Mutating a minibinder against a plant importin domain

The target is an importin N-terminal domain-containing protein from Mesangiospermae.

Target sequence: MALSESDLPAIYSFLTNSLSGDENVRKPAEEALAQCESRPGFCSCLMEIIGAKHLANQVDVRLMASLYFKNSINRYWRKRRDSS

Starting binder: QTKEEKLEIIIKLAIIIHEALKEADENDPELQEEFLGLFSILVKKLFGESPEKREKVAKELMEKISKANSPEEVKKALKEVMEKYGIKVEDIQ

The predicted pose of the binder on its target:
Amino acid sequence: MALSESDLPAIYSFLTNSLSGDENVRKPAEEALAQCESRPGFCSCLMEIIGAKHLANQVDVRLMASLYFKNSINRYWRKRRDSS
Amino acid sequence: QTKEEKLEIIIKLAIIIHEALKEADENDPELQEEFLGLFSILVKKLFGESPEKREKVAKELMEKISKANSPEEVKKALKEVMEKYGIKVEDIQ
Repeated sequence: MALSESDLPAIYSFLTNSLSGDENVRKPAEEALAQCESRPGFCSCLMEIIGAKHLANQVDVRLMASLYFKNSINRYWRKRRDSS
Repeated sequence: QTKEEKLEIIIKLAIIIHEALKEADENDPELQEEFLGLFSILVKKLFGESPEKREKVAKELMEKISKANSPEEVKKALKEVMEKYGIKVEDIQ
């Protein structure tokens, strides 16, 4: 199913937890984000988080969202290099 | 915190999208629709116009950026669209 605005709180929580030094918090969040990466709407959700005014002081979360955004686009949105 | 900082974030996002758009399959309509969605979000961050006007501006922005060949051209394209539609830095959402 496509991700939408209603998924933003969950994605924000996964991003926050992926920054944790506690492995028991971080690893499940990293796995949850990995399951989101190929779903339609993931990059849109990340963009909402990156640009959210109420999150402006949470630089770490916005940087993590930016990293996932760039990686997801580079992996799933590029012209198929193997299709030539 | 500031409108200028928000604009710089929007510019950085546009540059990342441009890099991916230049490598995207132009003949994949589902992928092209997803790129249009990303540009719609950029336009939403610039101003809070109606959804239908947002889509028109997003299509124009996507076309201009698809023709860009450098980050400087992406920044220029974004500013040209802002100027065309009367969006000033202080108006940024």

Every structure and outcome here is a computational prediction, and none comes from an assay.

The binder's Phe35, in helix 2, has no steady contact with the target. What do you predict F35M does to complex formation? It is predicted to be disfavoured, so the starting design remains the parent, the best design so far. The mutant cannot be placed confidently on the target; perhaps the aromatic ring helps support the binding helices.

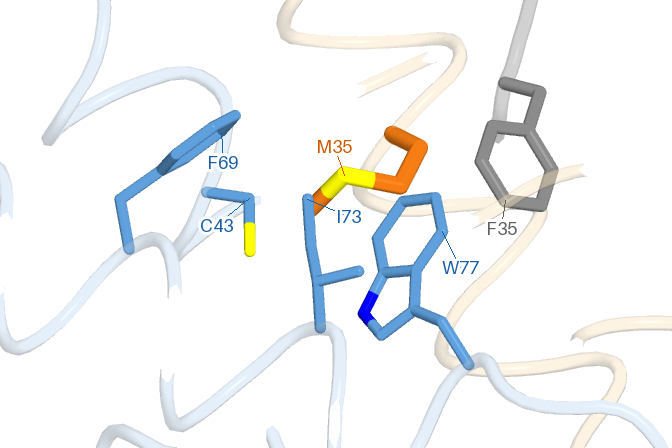
F35M laid onto the parent's pose near target Phe69, Ile73 and Trp77, with the old side chain gray, the new one orange and target residues blue. Only one of the repeated predictions is pictured each time, with dashes for its possible hydrogen bonds; the text counts only contacts that most of the models share.

Ala24, in a binder loop, just grazes target Trp77. Would you judge that A24P makes a better or a worse binder? A worse one, by prediction, and the parent stays. No reliable binding arrangement emerges, possibly because proline restricts the backbone shapes this loop can adopt.

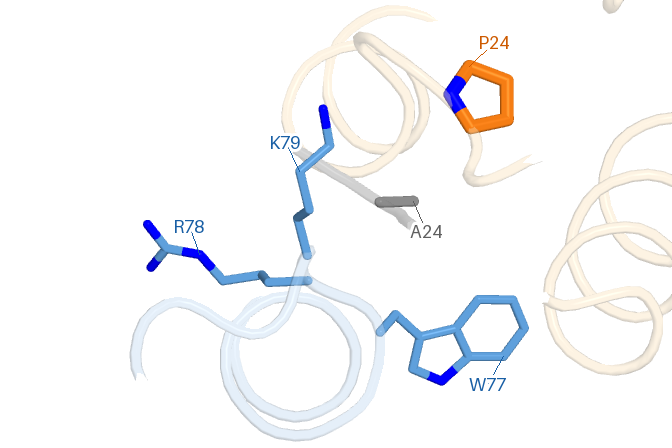
A24P laid onto the parent's pose, with target Trp77, Arg78 and Lys79.

Lys45, in binder helix 2, forms a salt bridge with target Glu48. Up, down or flat: where does K45M take binding? Predicted binding goes up, and this mutant becomes the parent. Met45 lightly touches target Met47 and Gly51. Binder Ile41 gains packing against target Glu48, while binder Ile16 and Ala20 lose theirs against target Lys70 and Ile73. A nonpolar side chain may suit this spot, with binder Lys44 still available to pair with the acid.

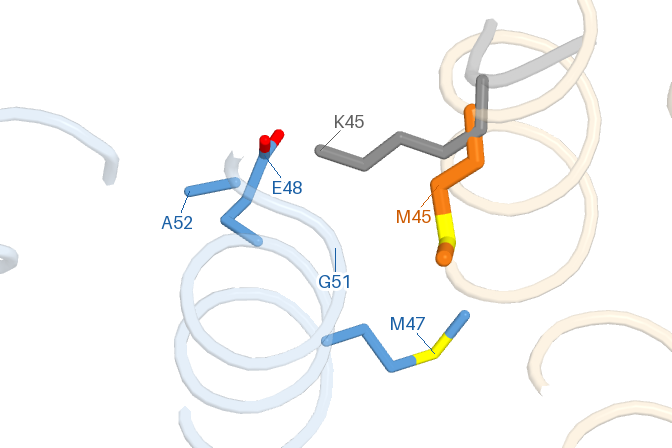
K45M with target Met47, Glu48 and Gly51.

Ala20 in binder helix 1 brushes target Ile73, Trp77 and Arg78. In helix 2, Leu38 rests against target Cys43, Ser44, Met47 and Trp77, and Ile41 against target Ser44, Met47 and Glu48. Do A20Y, L38Y and I41W together bring stronger binding than the parent's? No, predicted binding weakens greatly, and the parent stands. The complex cannot be modelled with confidence. Three large rings probably crowd the interface, though none can be blamed individually.

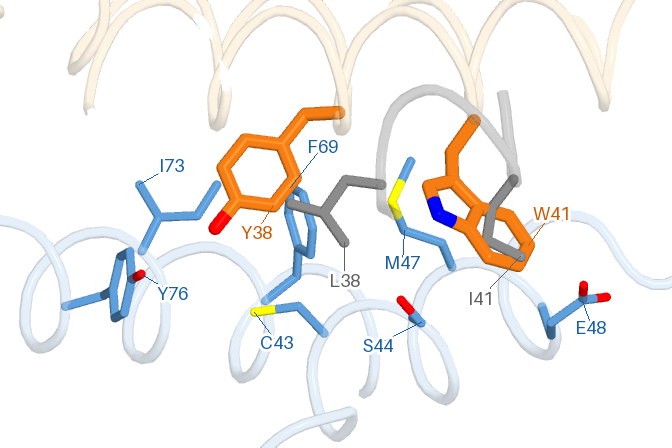
L38Y and I41W with target Cys43, Ser44, Met47, Glu48 and Phe69.

Take binder Ala20 alone, with its light touch on target Ile73, Trp77 and Arg78. What do you expect of complex formation with A20D? It is predicted to be strongly disfavoured, and alanine stays. No dependable pose is found. Despite the nearby arginine, burying a carboxylate beside an isoleucine is likely costly, and space may be tight.

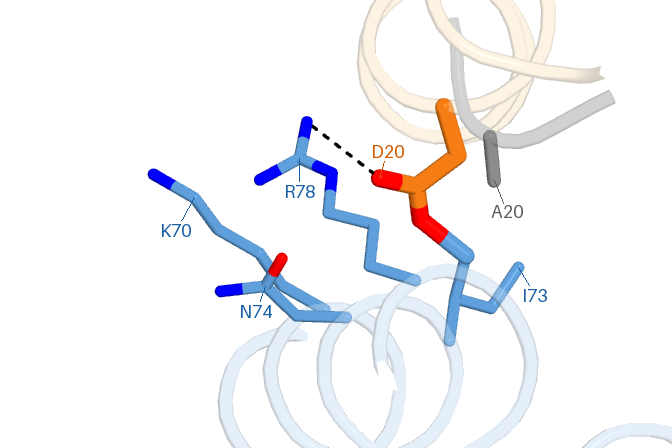
A20D with target Lys70, Ile73, Asn74 and Arg78.

Binder Ile17, in helix 1, contacts target Met47 and Phe69; Leu31, in helix 2, contacts target Trp77 and Arg80; and the binder's terminal Gln93 grazes target Lys53. Do I17L, L31Q and Q93V make it better or worse? The prediction is a worse binder, so none is kept. Leu17 retains only Phe69, Gln31 retains only Trp77, and Val93 settles against Lys53. Binder Ala20 gains packing with target Ile73 and Trp77, but binder Lys6 loses its hydrogen bond to the target's Gly51 backbone, and binder Glu34 its salt bridge to Arg80. The combined losses may outweigh the gains.

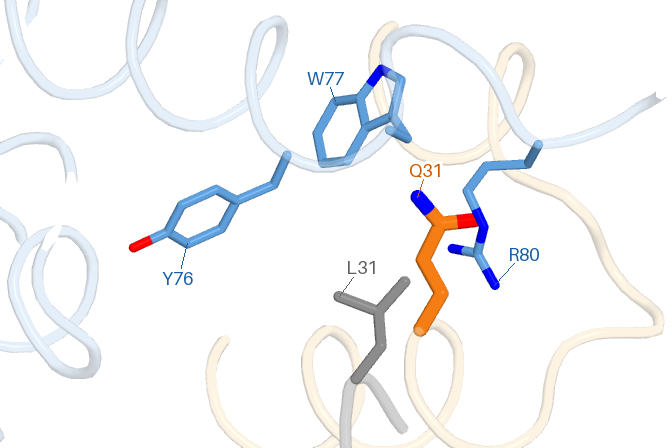
L31Q with target Tyr76, Trp77 and Arg80.

Binder Ile41 lies against target Ser44, Met47 and Glu48. Does I41K send binding up or down, or leave it flat? About flat, as computed, and the parent is retained. Lys41 keeps those contacts and adds a salt bridge to Glu48. Binder Ile16 regains target Lys70, while binder Ile17 loses Met47. Lysine's hydrocarbon stem probably stands in for isoleucine, and an exposed salt bridge often adds little.

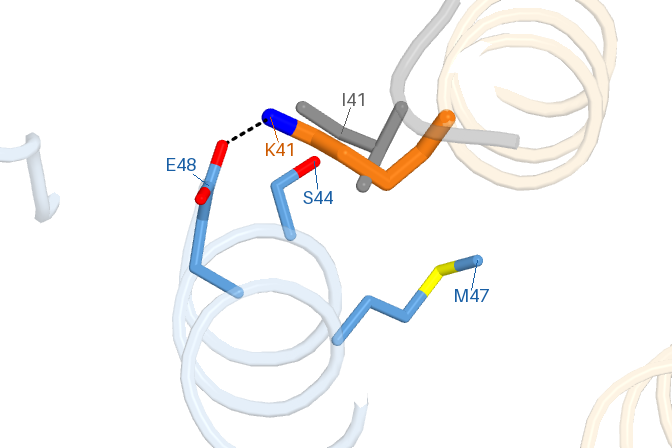
I41K with target Ser44, Met47 and Glu48.

Asp28, in the loop between binder helices 1 and 2, makes no lasting target contact in this parent. Does D28S strengthen binding? No, modelled binding is much weaker, and aspartate stays. The mutant has no convincing placement. Asp28 pairs with target Arg80 in the starting design, so its charge may matter, but the parent's contacts do not explain the loss.

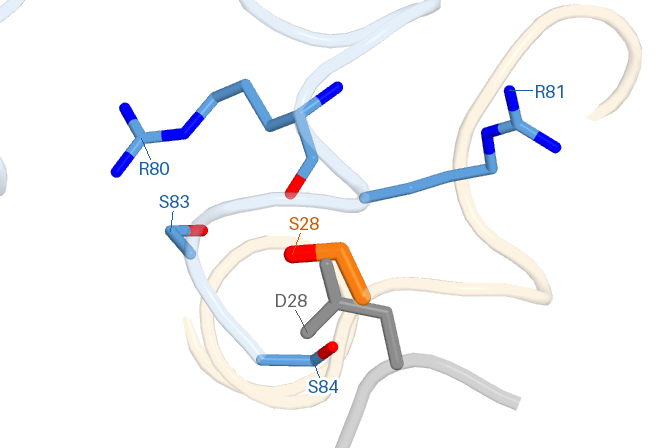
D28S laid onto the parent's pose, near target Arg80 and Arg81.

Return to binder Leu31, which leans on target Trp77 and Arg80. What is your forecast for L31I? Complex formation is predicted to be essentially unaffected, and leucine is retained. Ile31 holds Trp77 but not Arg80, and binder Ile41 loses its packing with target Glu48. Either aliphatic side chain seems adequate for covering the tryptophan.

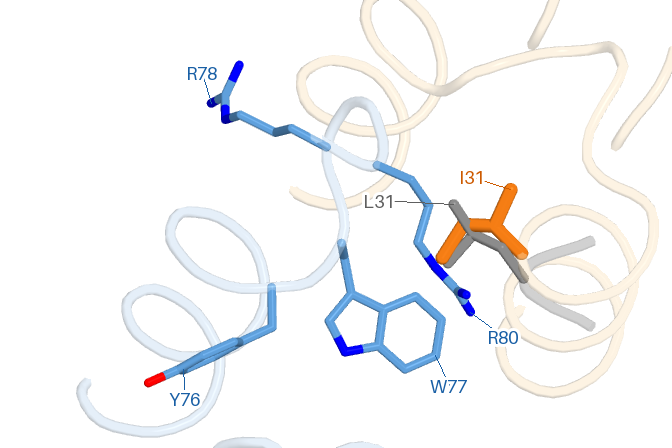
L31I with target Tyr76, Trp77, Arg78 and Arg80.

Gly37 in binder helix 2 scarcely reaches target Ser44, while Thr2 near the binder's N terminus and Met62 in helix 3 have no steady target contact. Is the binder better or worse with T2S, G37S and M62F? Better, by prediction, and all three pass into the new parent. Ser37 hydrogen bonds to Ser44, binder Ala20 regains packing with target Ile73, and binder Gln1 loses its packing with target Ala56. The hydrogen bond could help, as could internal packing by Phe62, but this mutant cannot separate them.

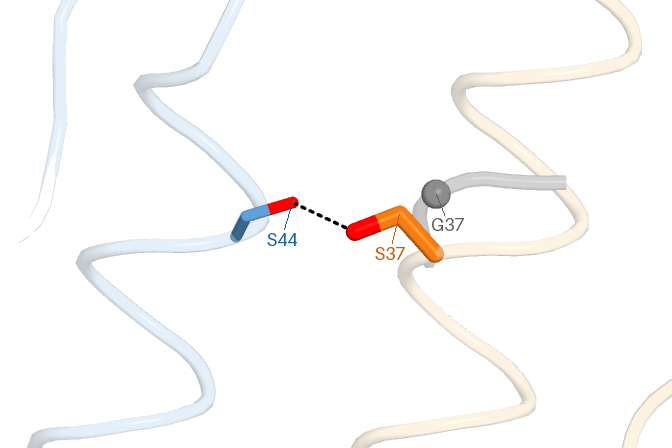
G37S with target Ser44.

The binder's loop residue Asp25 has no regular partner on the target. Up, down or flat for D25Q? Predicted binding goes far down, and the parent stays. Gln25 reaches target Arg81 and binder Ala20 gains target Trp77, but binder Leu38 loses target Phe69. The aspartate may shape the loop or complement the positive charge of target Arg78 through Arg81.

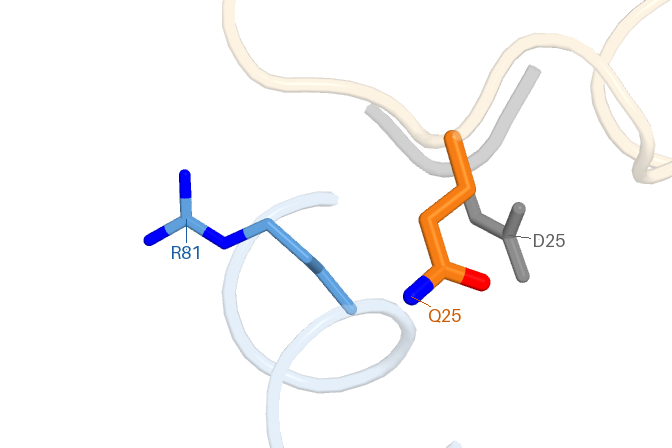
D25Q with target Arg81.

At the binder's C terminus, Gln93 only skims target Lys53. Does Q93Y bind more strongly than the parent? No, it is predicted to bind more weakly and is set aside. Tyr93 lies against target Gly51, while binder Lys6 loses its hydrogen bond to that residue's backbone. The same bond disappears in the mutant containing Q93V, so changing this tail may disturb it.

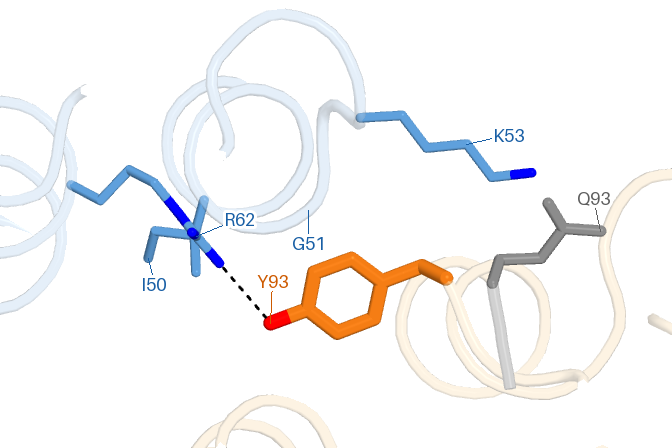
Q93Y with target Ile50, Gly51, Lys53 and Arg62.

Binder Lys3, in helix 1, has no steady target contact; binder Leu31 touches target Trp77; and binder Leu38 nestles among target Cys43, Ser44, Met47, Phe69 and Trp77. What do you predict for K3L, L31P and L38E together? Complex formation is computed to be strongly disfavoured, and the parent continues. No trustworthy complex emerges. Proline in a helix and a charge in a hydrophobic patch are both plausible causes.

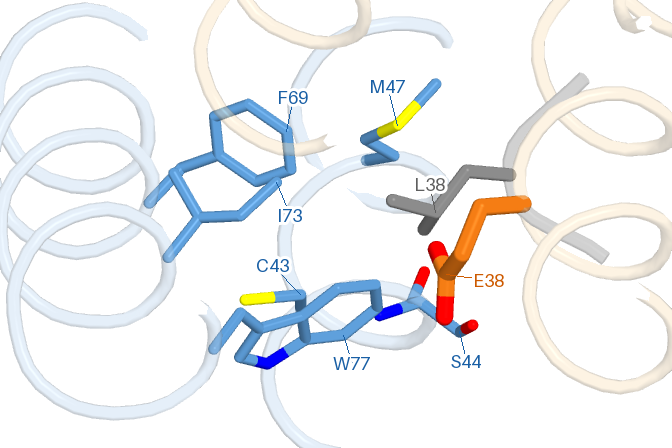
L38E laid onto the parent's pose, with target Cys43, Met47, Phe69 and Trp77.

Consider binder Asp25 again, still without a steady target partner. Would you call the D25N mutant a better or a worse binder? Far worse, in the prediction, so aspartate remains. Asn25 has no steady partner either, leaving the contacts uninformative. Since asparagine is nearly the same size as aspartate, and glutamine also fares badly, the missing negative charge is the likeliest common cause.

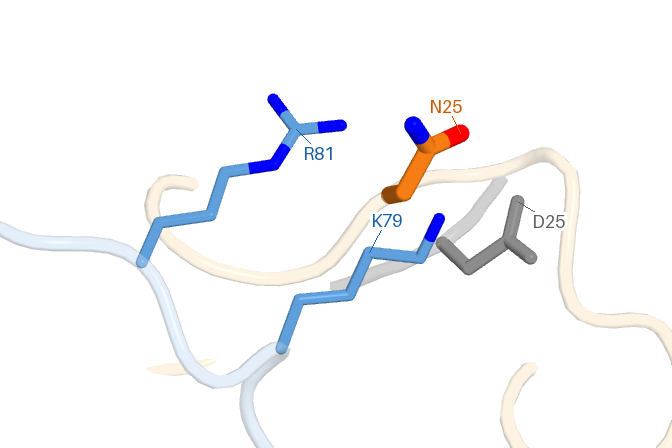
D25N with target Lys79 and Arg81.

Ile65 sits in binder helix 3, out of contact with the target. Is binding up, down or flat with I65F? Far up, as predicted by the computation, and this mutant becomes the parent. Phe65 makes no steady target contact either, so the interface offers no explanation. The larger ring may fill the binder's core and steady the helices that face the target.

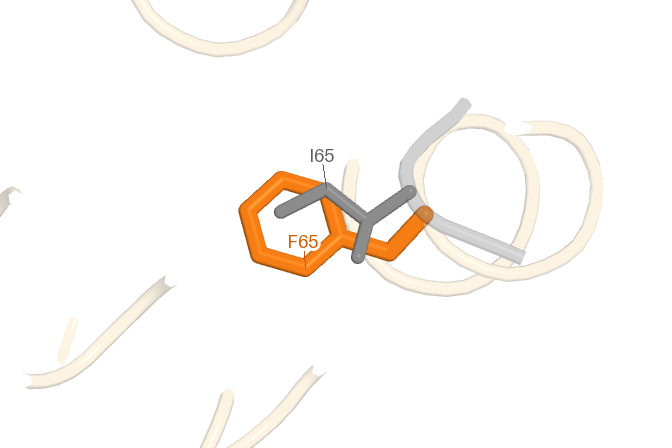
I65F, with no target residue close enough to be drawn.

Glu23, in binder helix 1, packs and forms a salt bridge with target Arg78, and its backbone hydrogen bonds to that of target Lys79. Binder Leu38 contacts target Cys43, Ser44, Met47, Phe69 and Trp77, and binder Ile41 contacts target Ser44, Met47 and Glu48. Do E23L, L38I and I41T yield stronger binding? No, expected binding falls sharply, and none is carried forward. The bound arrangement becomes uncertain. Removing the charge, changing the branching at position 38 and shortening residue 41 could each contribute.

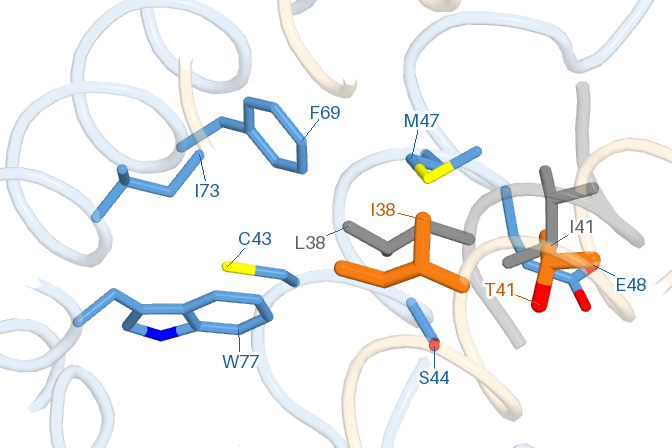
L38I and I41T with target Ser44, Met47, Glu48, Phe69 and Trp77.

Binder Ser37 hydrogen bonds to target Ser44. How do you expect S37R to affect complex formation? It is predicted to stay about the same, and serine is kept. Arg37 only brushes Ser44, while binder Gln93 gains packing with target Lys53. The hydrogen bond appears dispensable, which cautions against crediting G37S alone for the earlier gain.

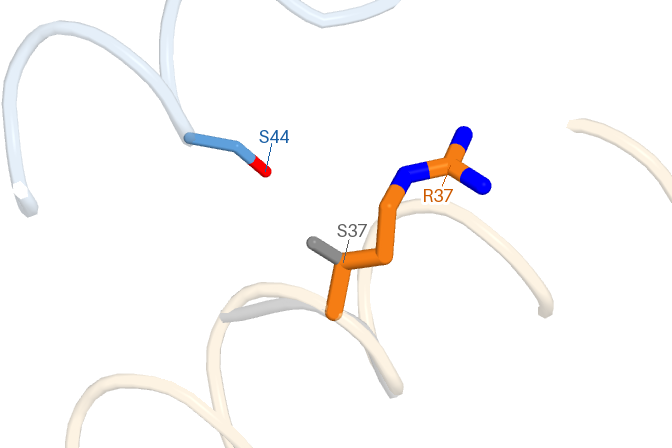
S37R with target Ser44.

The binder's N-terminal Gln1 rests on target Ala56. In helix 2, Ile41 contacts target Ser44, Met47 and Glu48, and binder Lys44 forms a salt bridge with that glutamate. Do Q1V, I41R and K44N give a better or a worse binder? A far worse one is predicted, and the parent holds. Val1 merely grazes target Ala56 and Arg62, and Asn44 has no steady contact. Arg41 keeps Ser44 and Met47 and forms its own salt bridge to Glu48. Since lysine is tolerated at position 41, the losses at 44 or 1 seem likelier causes, though neither is isolated.

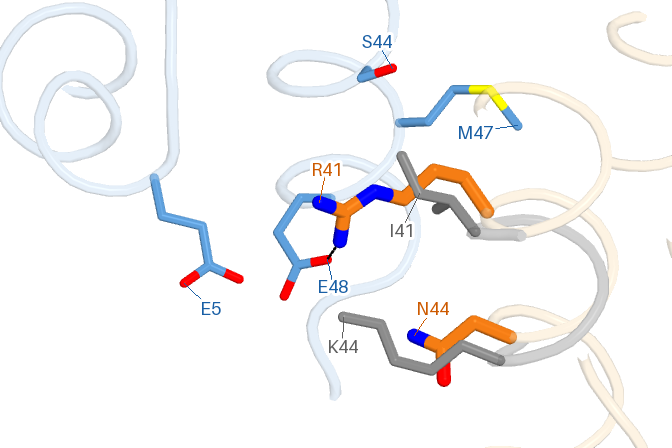
I41R and K44N with target Glu5, Ser44, Met47 and Glu48.

The best design overall carries T2S, G37S, K45M, M62F and I65F. It has a confidently modelled interface and is predicted to bind far better than the starting design.

Final binder: QSKEEKLEIIIKLAIIIHEALKEADENDPELQEEFLSLFSILVKMLFGESPEKREKVAKELFEKFSKANSPEEVKKALKEVMEKYGIKVEDIQ

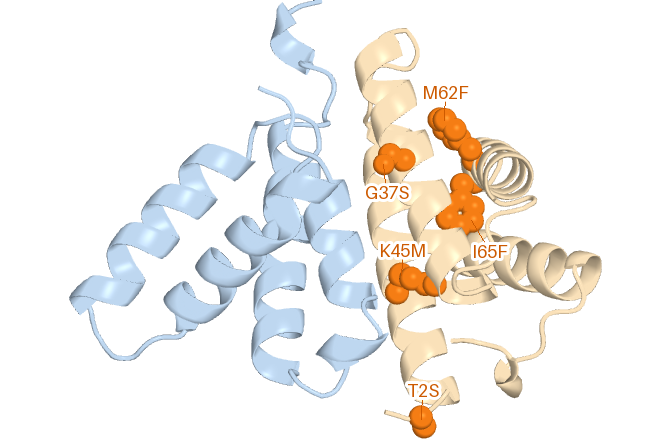
The whole final complex, with the target pale blue, the binder pale orange and side chains that differ from the start as orange spheres.

What, then, does this target want? The predictions favour hydrophobic side chains on two helices, covering target Met47, Ile50, Phe69, Ile73 and Trp77. Binder helix 1 supplies Leu13, Ile16, Ile17 and the small Ala20; helix 2 supplies Leu31, Phe35, Ile41, Leu42 and the central Leu38. Around that patch, the favoured design pairs binder Glu23 with target Arg78 and binder Lys44 with target Glu48, while binder Glu34 hydrogen bonds to the target's Gly41 backbone.

Elsewhere in the binder, the predictions favour methionine over lysine at 45, phenylalanine at 65 away from the interface, and aspartates at 25 and 28 near the target's basic loop. They tolerate isoleucine at 31, arginine at 37 and lysine at 41. They argue against neutralising those aspartates, and against aspartate at 20, proline at 24, methionine at 35 or tyrosine at 93. Leu38 also looks best kept, since every mutant replacing it is predicted to be far worse, although each carries other mutations too.